The starting design is a 114-residue nanobody modelled against a largely helical surface of V-type ATP synthase subunit F from a Thermoprotei archaeon.

Target sequence: MTIVAIGSDISIESLKILGARVLLVKDIENKDELAQIYSTILDSRAVIIEEELYKVVSNDLENILSTMSRPPLLIVVPNFKKPETDRLKELHERISLAIGVKLKWSK

Starting nanobody sequence: QVQLVESGGGLVQAGGSLRLSCAASGSIDNFIFMGWYRQAPGKQRELVAAIISDGKTNYADSVKGRFTLSRDNAKNTVYLQMNSLKPEDTAVYYCNVKTLDSYWGQGTQVTVSS

Predicted structure:
């Protein structure tokens, strides 16, 4: 299962610990970055996306996803703040509950 | 500033083929994605086929294996080759080019008789 995390803040990189591929978006008005968001989501089984990015792309993304027989599980999360070590576990559990699958965590 | 003109629609028997063309009047090199939507009477408009600027294509399940999207950069044109047409493919087909803005053609009617 390929999990992709898409966000604008560097704290999204912490999801690499869970084995997620991370896409850090620097400029949501950059056409190449927008295309990369759409292209990456088409290749994914589960997508975690920051709410502010989702608002920009949601109409187009919903149209693209409607063509797929098995679209990725899409989870929209609020802006990440850089988690401290103790909070990383809490964030991972919130994501697990949202997707209905217990992700394998390491301490 | 970009105008899109569709052509190639018409009446065709089930099992037949049509090729839709969408010619752009201005540069579309800065597109994010482009492709074709369709709208049948009484239904919501739906995406049929799209190509992202990195070359990746996406098709509605109902048309996979029958429709092929392509482009000709020299002619500034996007094509939709529609094979093995079915009556349920009957709709107005719209060309769409998405940059930061969204540009639409006027639509071309495709009617598939049984």
């Amino acid at each position: 299962m390929t999990i992709v995390a898409i966000g604008s803040d560097i704290s999204i990189e912490s999801l690499k610990i869970l084995g997620a591929r991370v896409l850090l978006v620097k400029d949501i008005e950059n056409k190449d970055e927008l295309a990369q968001i759409y292209s990456t989501i088409l290749d994914s089984r589960a997508v975690i996306i920051e709410e502010e990015l989702y608002k920009v792309v949601s109409n187009d993304l919903e149209n693209i996803l409607s063509t797929m027989s098995r679209p990725p599980l899409l989870i929209v999360v609020p802006n990440f703040k850089k988690p401290e070590t103790d909070r990383l576990k809490e964030l991972h559990e919130r994501i697990s509950l949202a997707i209905g699958v217990k992700l394998k965590w390491s301490k | 500033q970009v105008q899109l003109v569709e052509s190639g629609g018409g009446l065709v028997q089930a099992g037949g083929s049509l090729r839709l063309s969408c010619a752009a009047s201005g540069s579309i090199d800065n597109f994010i994605f482009m492709g074709w939507y369709r709208q049948a009477p009484g239904k919501q408009r739906e995406l049929v086929a799209a190509i992202i600027s990195d070359g990746k294509t996406n098709y509605a399940d109902s048309v996979k294996g029958r429709f092929t999207l392509s482009r000709d950069n020299a002619k500034n044109t996007v094509y939709l080759q529609m094979n093995s047409l079915k009556p349920e493919d009957t709709a107005v087909y719209y060309c769409n080019v998405k940059t930061l803005d969204s540009y639409w053609g006027q639509g071309t009617q495709v009617t598939v008789s049984s």

Numbering is sequential along each chain and follows no antibody scheme. All structures and binding outcomes are computational estimates, and none has been measured.

The binder's Ile32 and Phe33 (CDR1) and Ile52 (CDR2) gather around target Tyr38. Further along CDR2, Asp54 hydrogen-bonds to target Ser39, Lys56 forms a salt bridge with target Asp43, and Asn58 hydrogen-bonds to target Thr67. In CDR3, Lys98 pairs with target Asp60 and Leu100 rests against target Glu29. Framework residues Tyr37 and Leu47 together cover target Asn63, Ile64 and Thr67.

As far as binding the target goes, Asp54→Phe/Leu100→Gly is predicted to be strongly detrimental. Phe54 cannot make the aspartate's hydrogen bond to target Ser39, and Gly100 has no side chain to lay against target Glu29. The mutant cannot be placed reliably on the target, and the effects of the two replacements cannot be separated here.

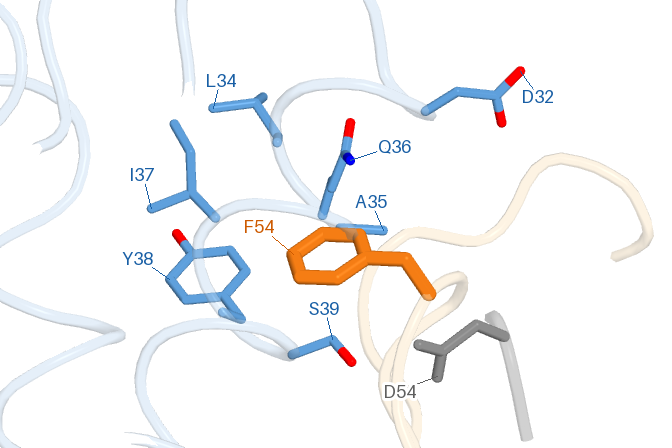
Asp54→Phe overlaid on the earlier pose near target Ala35, Tyr38 and Ser39, with the old side chain gray, the new one orange and target residues blue. In every panel, a dashed line is a polar contact in that particular model; only those that persist from model to model count as bonds in the text.

Given Phe33→Pro/Ser53→Thr, predicted binding drops sharply, and no dependable complex emerges. Binder Phe33 lies against target Tyr38 and Asp60, whereas Ser53 in CDR2 only grazes target Ala35. Proline removes the aromatic ring and constrains the backbone, a plausible cost, although the threonine may contribute too.

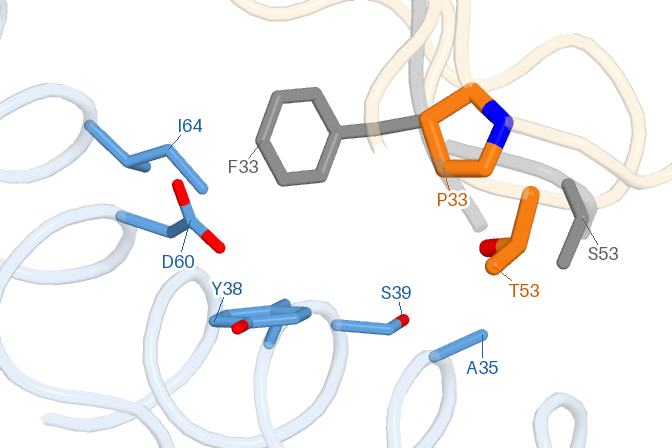
Phe33→Pro/Ser53→Thr overlaid on the earlier pose, with target Ala35, Tyr38 and Asp60.

Ile52→Lys/Lys56→Arg renders the binder less sticky toward the target in the prediction, with its position uncertain. Binder Ile52 contacts target Ala35, Tyr38 and Ser39, so lysine may bring a charge into a site suited to a nonpolar group. Arginine retains the positive charge at position 56, and its share in the loss is unknown.

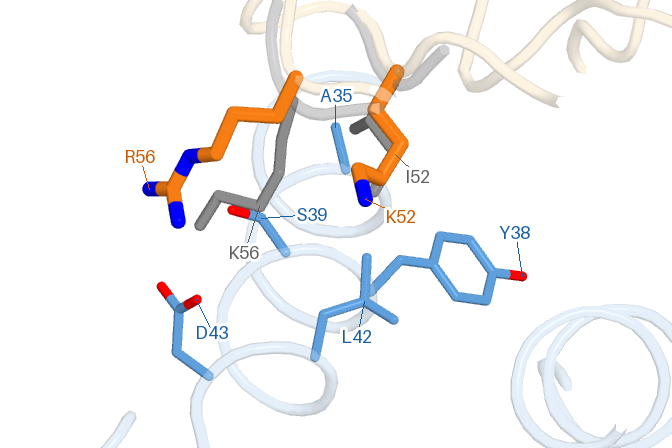
Ile52→Lys/Lys56→Arg overlaid on the earlier pose, with target Tyr38, Leu42 and Asp43.

For target binding, Ile32→Val/Ile52→Phe is computed to be beneficial, and this mutant becomes the best design so far. The smaller Val32 keeps target Leu34, Ala35 and Tyr38 but releases Lys31, while the binder's Phe52 adds target Leu42 to the isoleucine's contacts. The pose shifts: binder Ser53 and Leu47 gain hydrogen bonds, while binder Asn30, Phe33 and Tyr37 lose some packing. Wider hydrophobic coverage may help, but neither replacement can be credited alone.

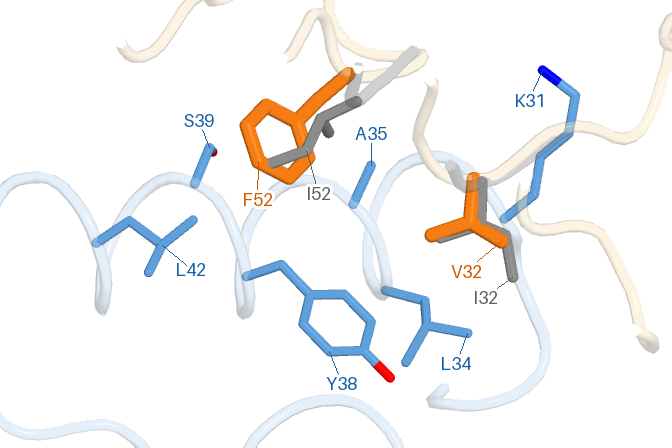
Ile32→Val/Ile52→Phe with target Leu34, Ala35, Tyr38 and Leu42.

Modelled binding of this new design drops with Lys56→Arg. The lysine here only rests on target Ser39, whereas arginine adds hydrogen bonds to target Ser39 and Thr40 and a salt bridge to Asp43. Binder Ser53 loses its hydrogen bond to the backbone of target Lys31, but on balance the contacts do not explain the decline.

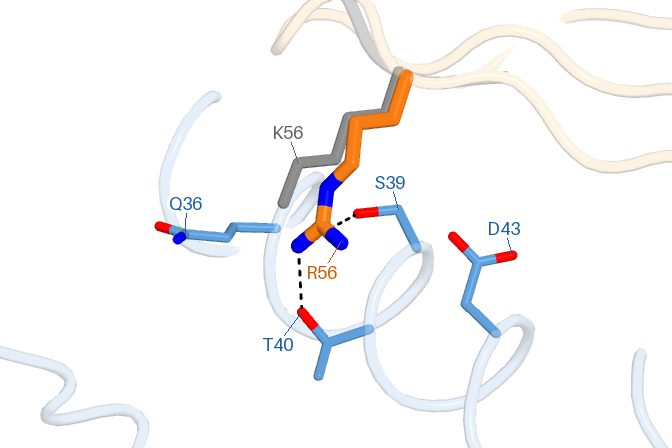
Lys56→Arg with target Ser39, Thr40 and Asp43.

Phe52→Arg/Lys56→Arg is expected to leave the binder far less sticky, and the mutant has no trustworthy placement. It repeats the unfavorable replacement at position 56 and removes the ring lying against target Ala35, Tyr38, Ser39 and Leu42. As with lysine earlier, a charge at position 52 probably suits this mostly nonpolar patch poorly.

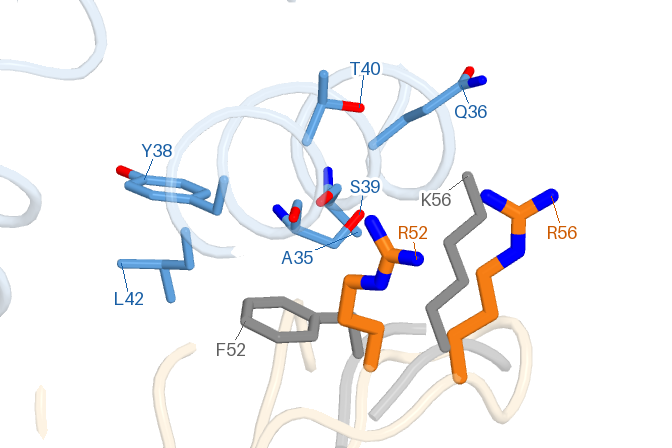
Phe52→Arg/Lys56→Arg overlaid on the earlier pose, with target Ala35, Tyr38, Ser39 and Leu42.

In terms of predicted binding, Phe31→Asn/Asn58→Arg is detrimental. Position 31 in CDR1 only brushes target Lys31 with either side chain. Binder Asn58 sits against target Leu42 and hydrogen-bonds to its backbone, whereas arginine makes only glancing contact. Losing that short-range fit is a possible explanation.

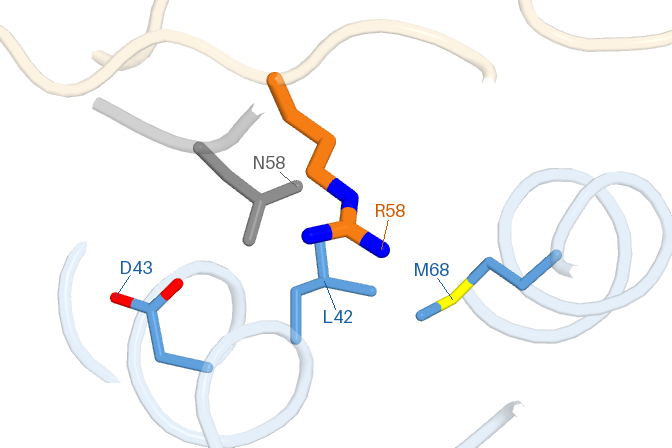
Asn58→Arg with target Leu42, Asp43 and Met68.

With Phe31→Ile/Phe52→Tyr, computed binding falls steeply, and the new contacts cannot be established. Binder Phe31 lies at the edge of the interface, while Phe52 is well within it. Tyrosine's hydroxyl may be hard to accommodate beside target Tyr38 and Leu42, although an effect of isoleucine on the shape of CDR1 cannot be excluded.

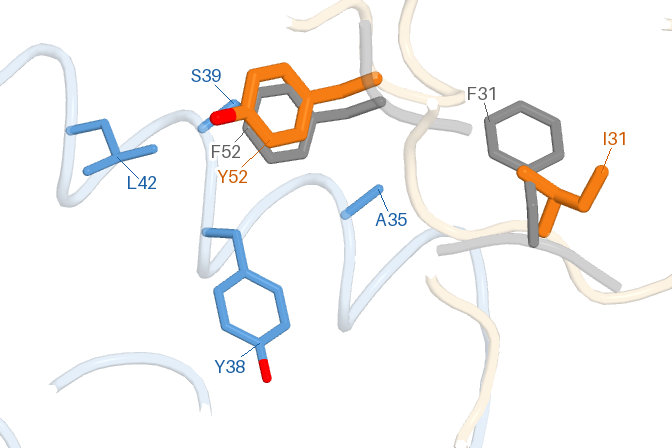
Phe31→Ile/Phe52→Tyr with target Ala35, Tyr38, Ser39 and Leu42.

Phe33→Tyr/Ser53→Arg makes the modelled binder less sticky. Its Tyr33 preserves the packing against target Tyr38 and Ile64. Its Arg53 trades serine's hydrogen bonds to target Asp32 and the Lys31 backbone for packing on both and a salt bridge to Asp32. Binder Asn58 also stops packing against target Leu42, so the new charge pair may not repay what is lost.

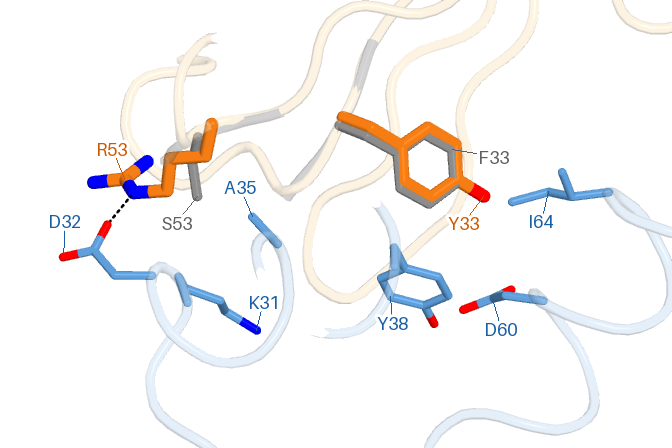
Phe33→Tyr/Ser53→Arg with target Lys31, Asp32, Tyr38 and Ile64.

Where binding is concerned, Val32→Ile/Asp54→Phe is predicted to be highly beneficial, and both replacements enter the best design so far. The restored Ile32 regains target Lys31, and Phe54 exchanges a hydrogen bond to target Ser39 for packing against target Tyr38 and Ser39. The pose shifts, bringing binder Phe33 onto target Asp60 and binder Tyr37 and Leu47 onto target Asn63. The added packing appears to outweigh the losses, which include hydrogen bonds from binder Leu47 and Ser53.

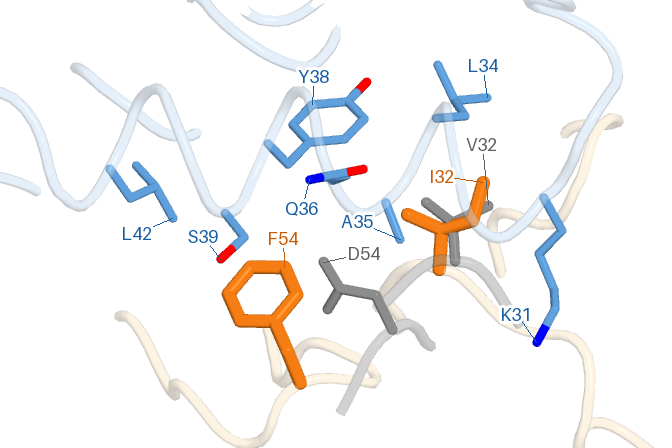
Val32→Ile/Asp54→Phe with target Lys31, Leu34, Tyr38 and Ser39.

Given Phe54→Asp alone, predicted binding drops sharply. The hydrogen bond to target Ser39 returns, but the ring's contact with target Tyr38 disappears, and binder Leu47 and Lys56 lose some packing. This reversal isolates Phe54 as a major contributor. It also suggests that glycine was the liability in Asp54→Phe/Leu100→Gly, although that mutant still carried Ile52.

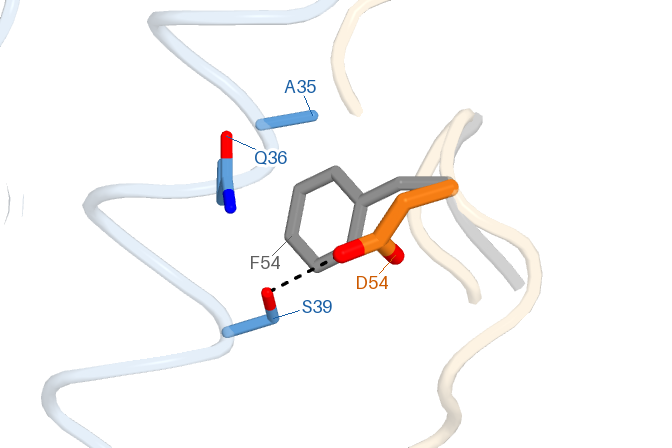
Phe54→Asp with target Ala35, Gln36 and Ser39, the earlier binder overlaid on the new pose.

Lys56→Arg, applied to the design carrying Phe54, renders the binder stickier in the prediction and is carried forward. Lysine only leans on target Leu42, whereas arginine also hydrogen-bonds to that residue's backbone and forms a salt bridge with target Asp43. The same replacement was unfavorable earlier despite that salt bridge, so its value probably depends on how the pose and neighboring residues position the guanidinium group.

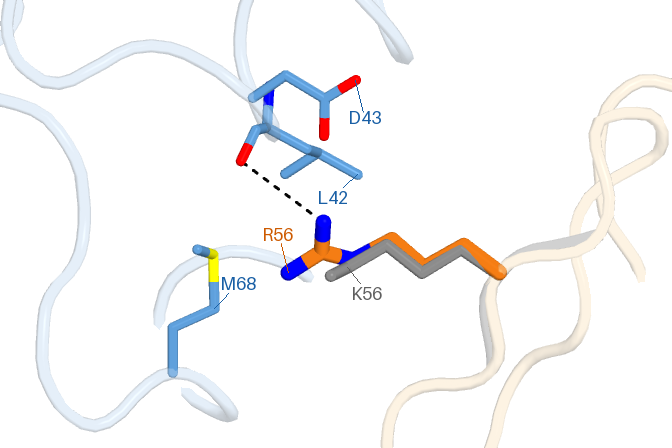
Lys56→Arg with target Leu42, Asp43 and Met68.

For modelled binding, Phe31→Tyr/Arg56→Lys is detrimental. Either ring at binder position 31 scarcely reaches target Lys31, and binder Ile32 loses contact with that residue. Lysine at position 56 gives up the bonds to target Asp43 and the Leu42 backbone. Undoing the preceding gain could account for the result without any cost from tyrosine.

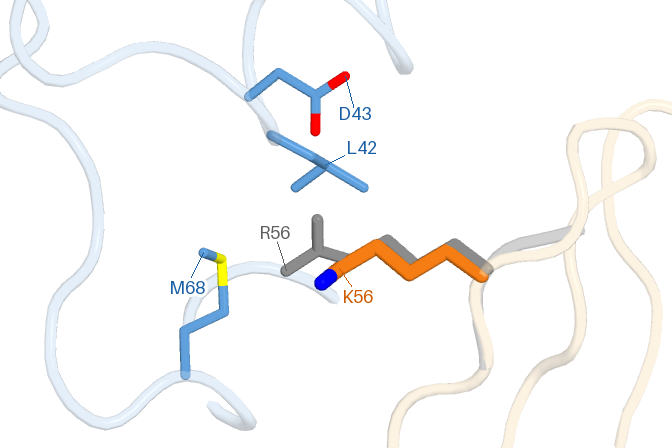
Arg56→Lys with target Leu42, Asp43 and Met68.

With Phe52→His, expected binding falls greatly, and the binder's placement becomes unreliable. In the best design so far, Phe52 nestles against target Leu42 and Ile64. Histidine is also aromatic but is smaller and more polar, so this single replacement suggests that the site needs hydrophobic bulk as opposed to just any ring.

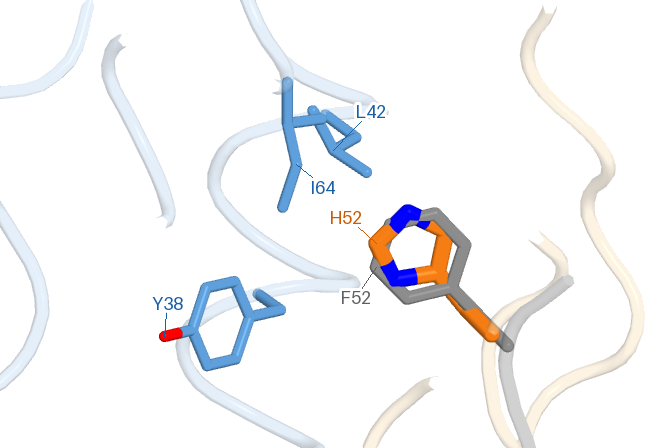
Phe52→His overlaid on the earlier pose, with target Tyr38, Leu42 and Ile64.

Phe33→Arg/Leu100→Gly is computed to make the binder much less sticky, with no well-defined complex. It removes the ring spanning target Tyr38, Asp60 and Ile64, along with the leucine resting on target Glu29 and Lys31. Arginine could in principle pair with target Asp60, but lost packing at either site may matter more.

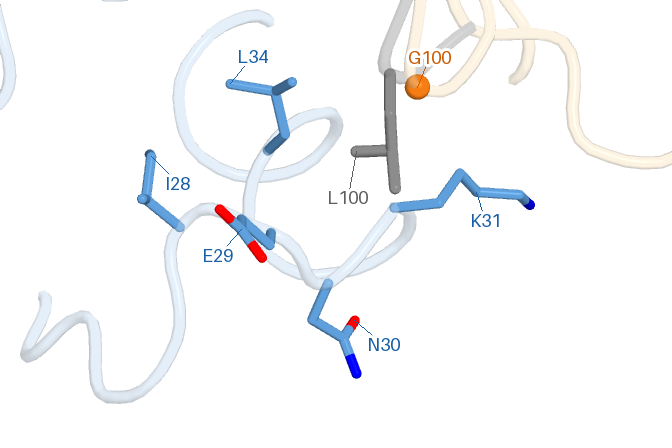
Leu100→Gly overlaid on the earlier pose, with target Ile28, Glu29 and Lys31.

As regards predicted binding, Ile32→Tyr/Arg56→Val is strongly detrimental, and the mutant's contacts remain uncertain. Tyrosine may be too large for the space that binder Ile32 fills among target Lys31, Leu34, Ala35 and Tyr38. Valine cannot reproduce arginine's polar bonds to target Leu42 and Asp43. Either replacement, or both, could be responsible.

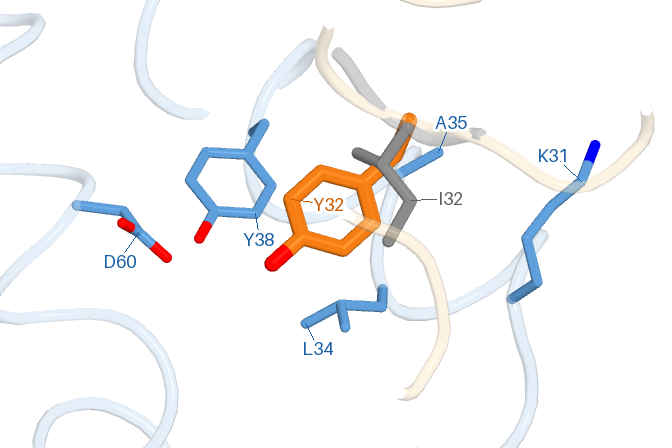
Ile32→Tyr overlaid on the earlier pose, with target Lys31, Leu34, Ala35 and Tyr38.

The best design overall differs from the start by Ile52→Phe/Asp54→Phe/Lys56→Arg. It is predicted to bind far better than the starting design, and its interface is modelled with confidence.

Final nanobody sequence: QVQLVESGGGLVQAGGSLRLSCAASGSIDNFIFMGWYRQAPGKQRELVAAIFSFGRTNYADSVKGRFTLSRDNAKNTVYLQMNSLKPEDTAVYYCNVKTLDSYWGQGTQVTVSS

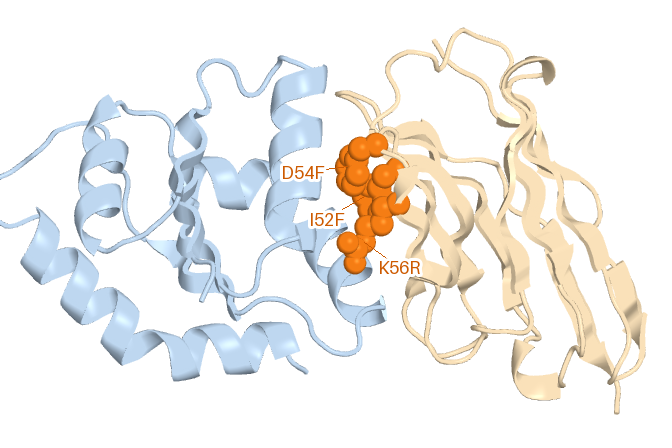
The final complex, with the target pale blue, the binder pale orange and the side chains that differ from the start as orange spheres.

Against this target, the predictions favor hydrophobic coverage of target Tyr38, Leu42 and Ile64. The binder supplies it through a branched aliphatic side chain at position 32 and phenylalanines at 33, 52 and 54. Single replacements support Phe52 and Phe54 directly, while the evidence for Ile32, Phe33 and the more peripheral Leu100 comes from paired changes. Framework Tyr37 and Leu47, which are never varied, extend the packing along the helix bearing target Asn63.

Around this core, the favored design pairs binder Arg56 with target Asp43 and the Leu42 backbone, binder Asn58 with target Thr67, and the untested binder Lys98 with target Asp60. Arginine's predicted advantage at position 56 appears only with Ile32, Phe52 and Phe54 in place. The predictions disfavor histidine at 52 and aspartate at 54. With less certainty, they also disfavor a charge or hydroxyl at 52, tyrosine at 32, loss of phenylalanine at 33, arginine at 53 or 58, and glycine at 100. An added salt bridge does not by itself ensure better predicted binding, so the nonpolar fit is the feature to secure first.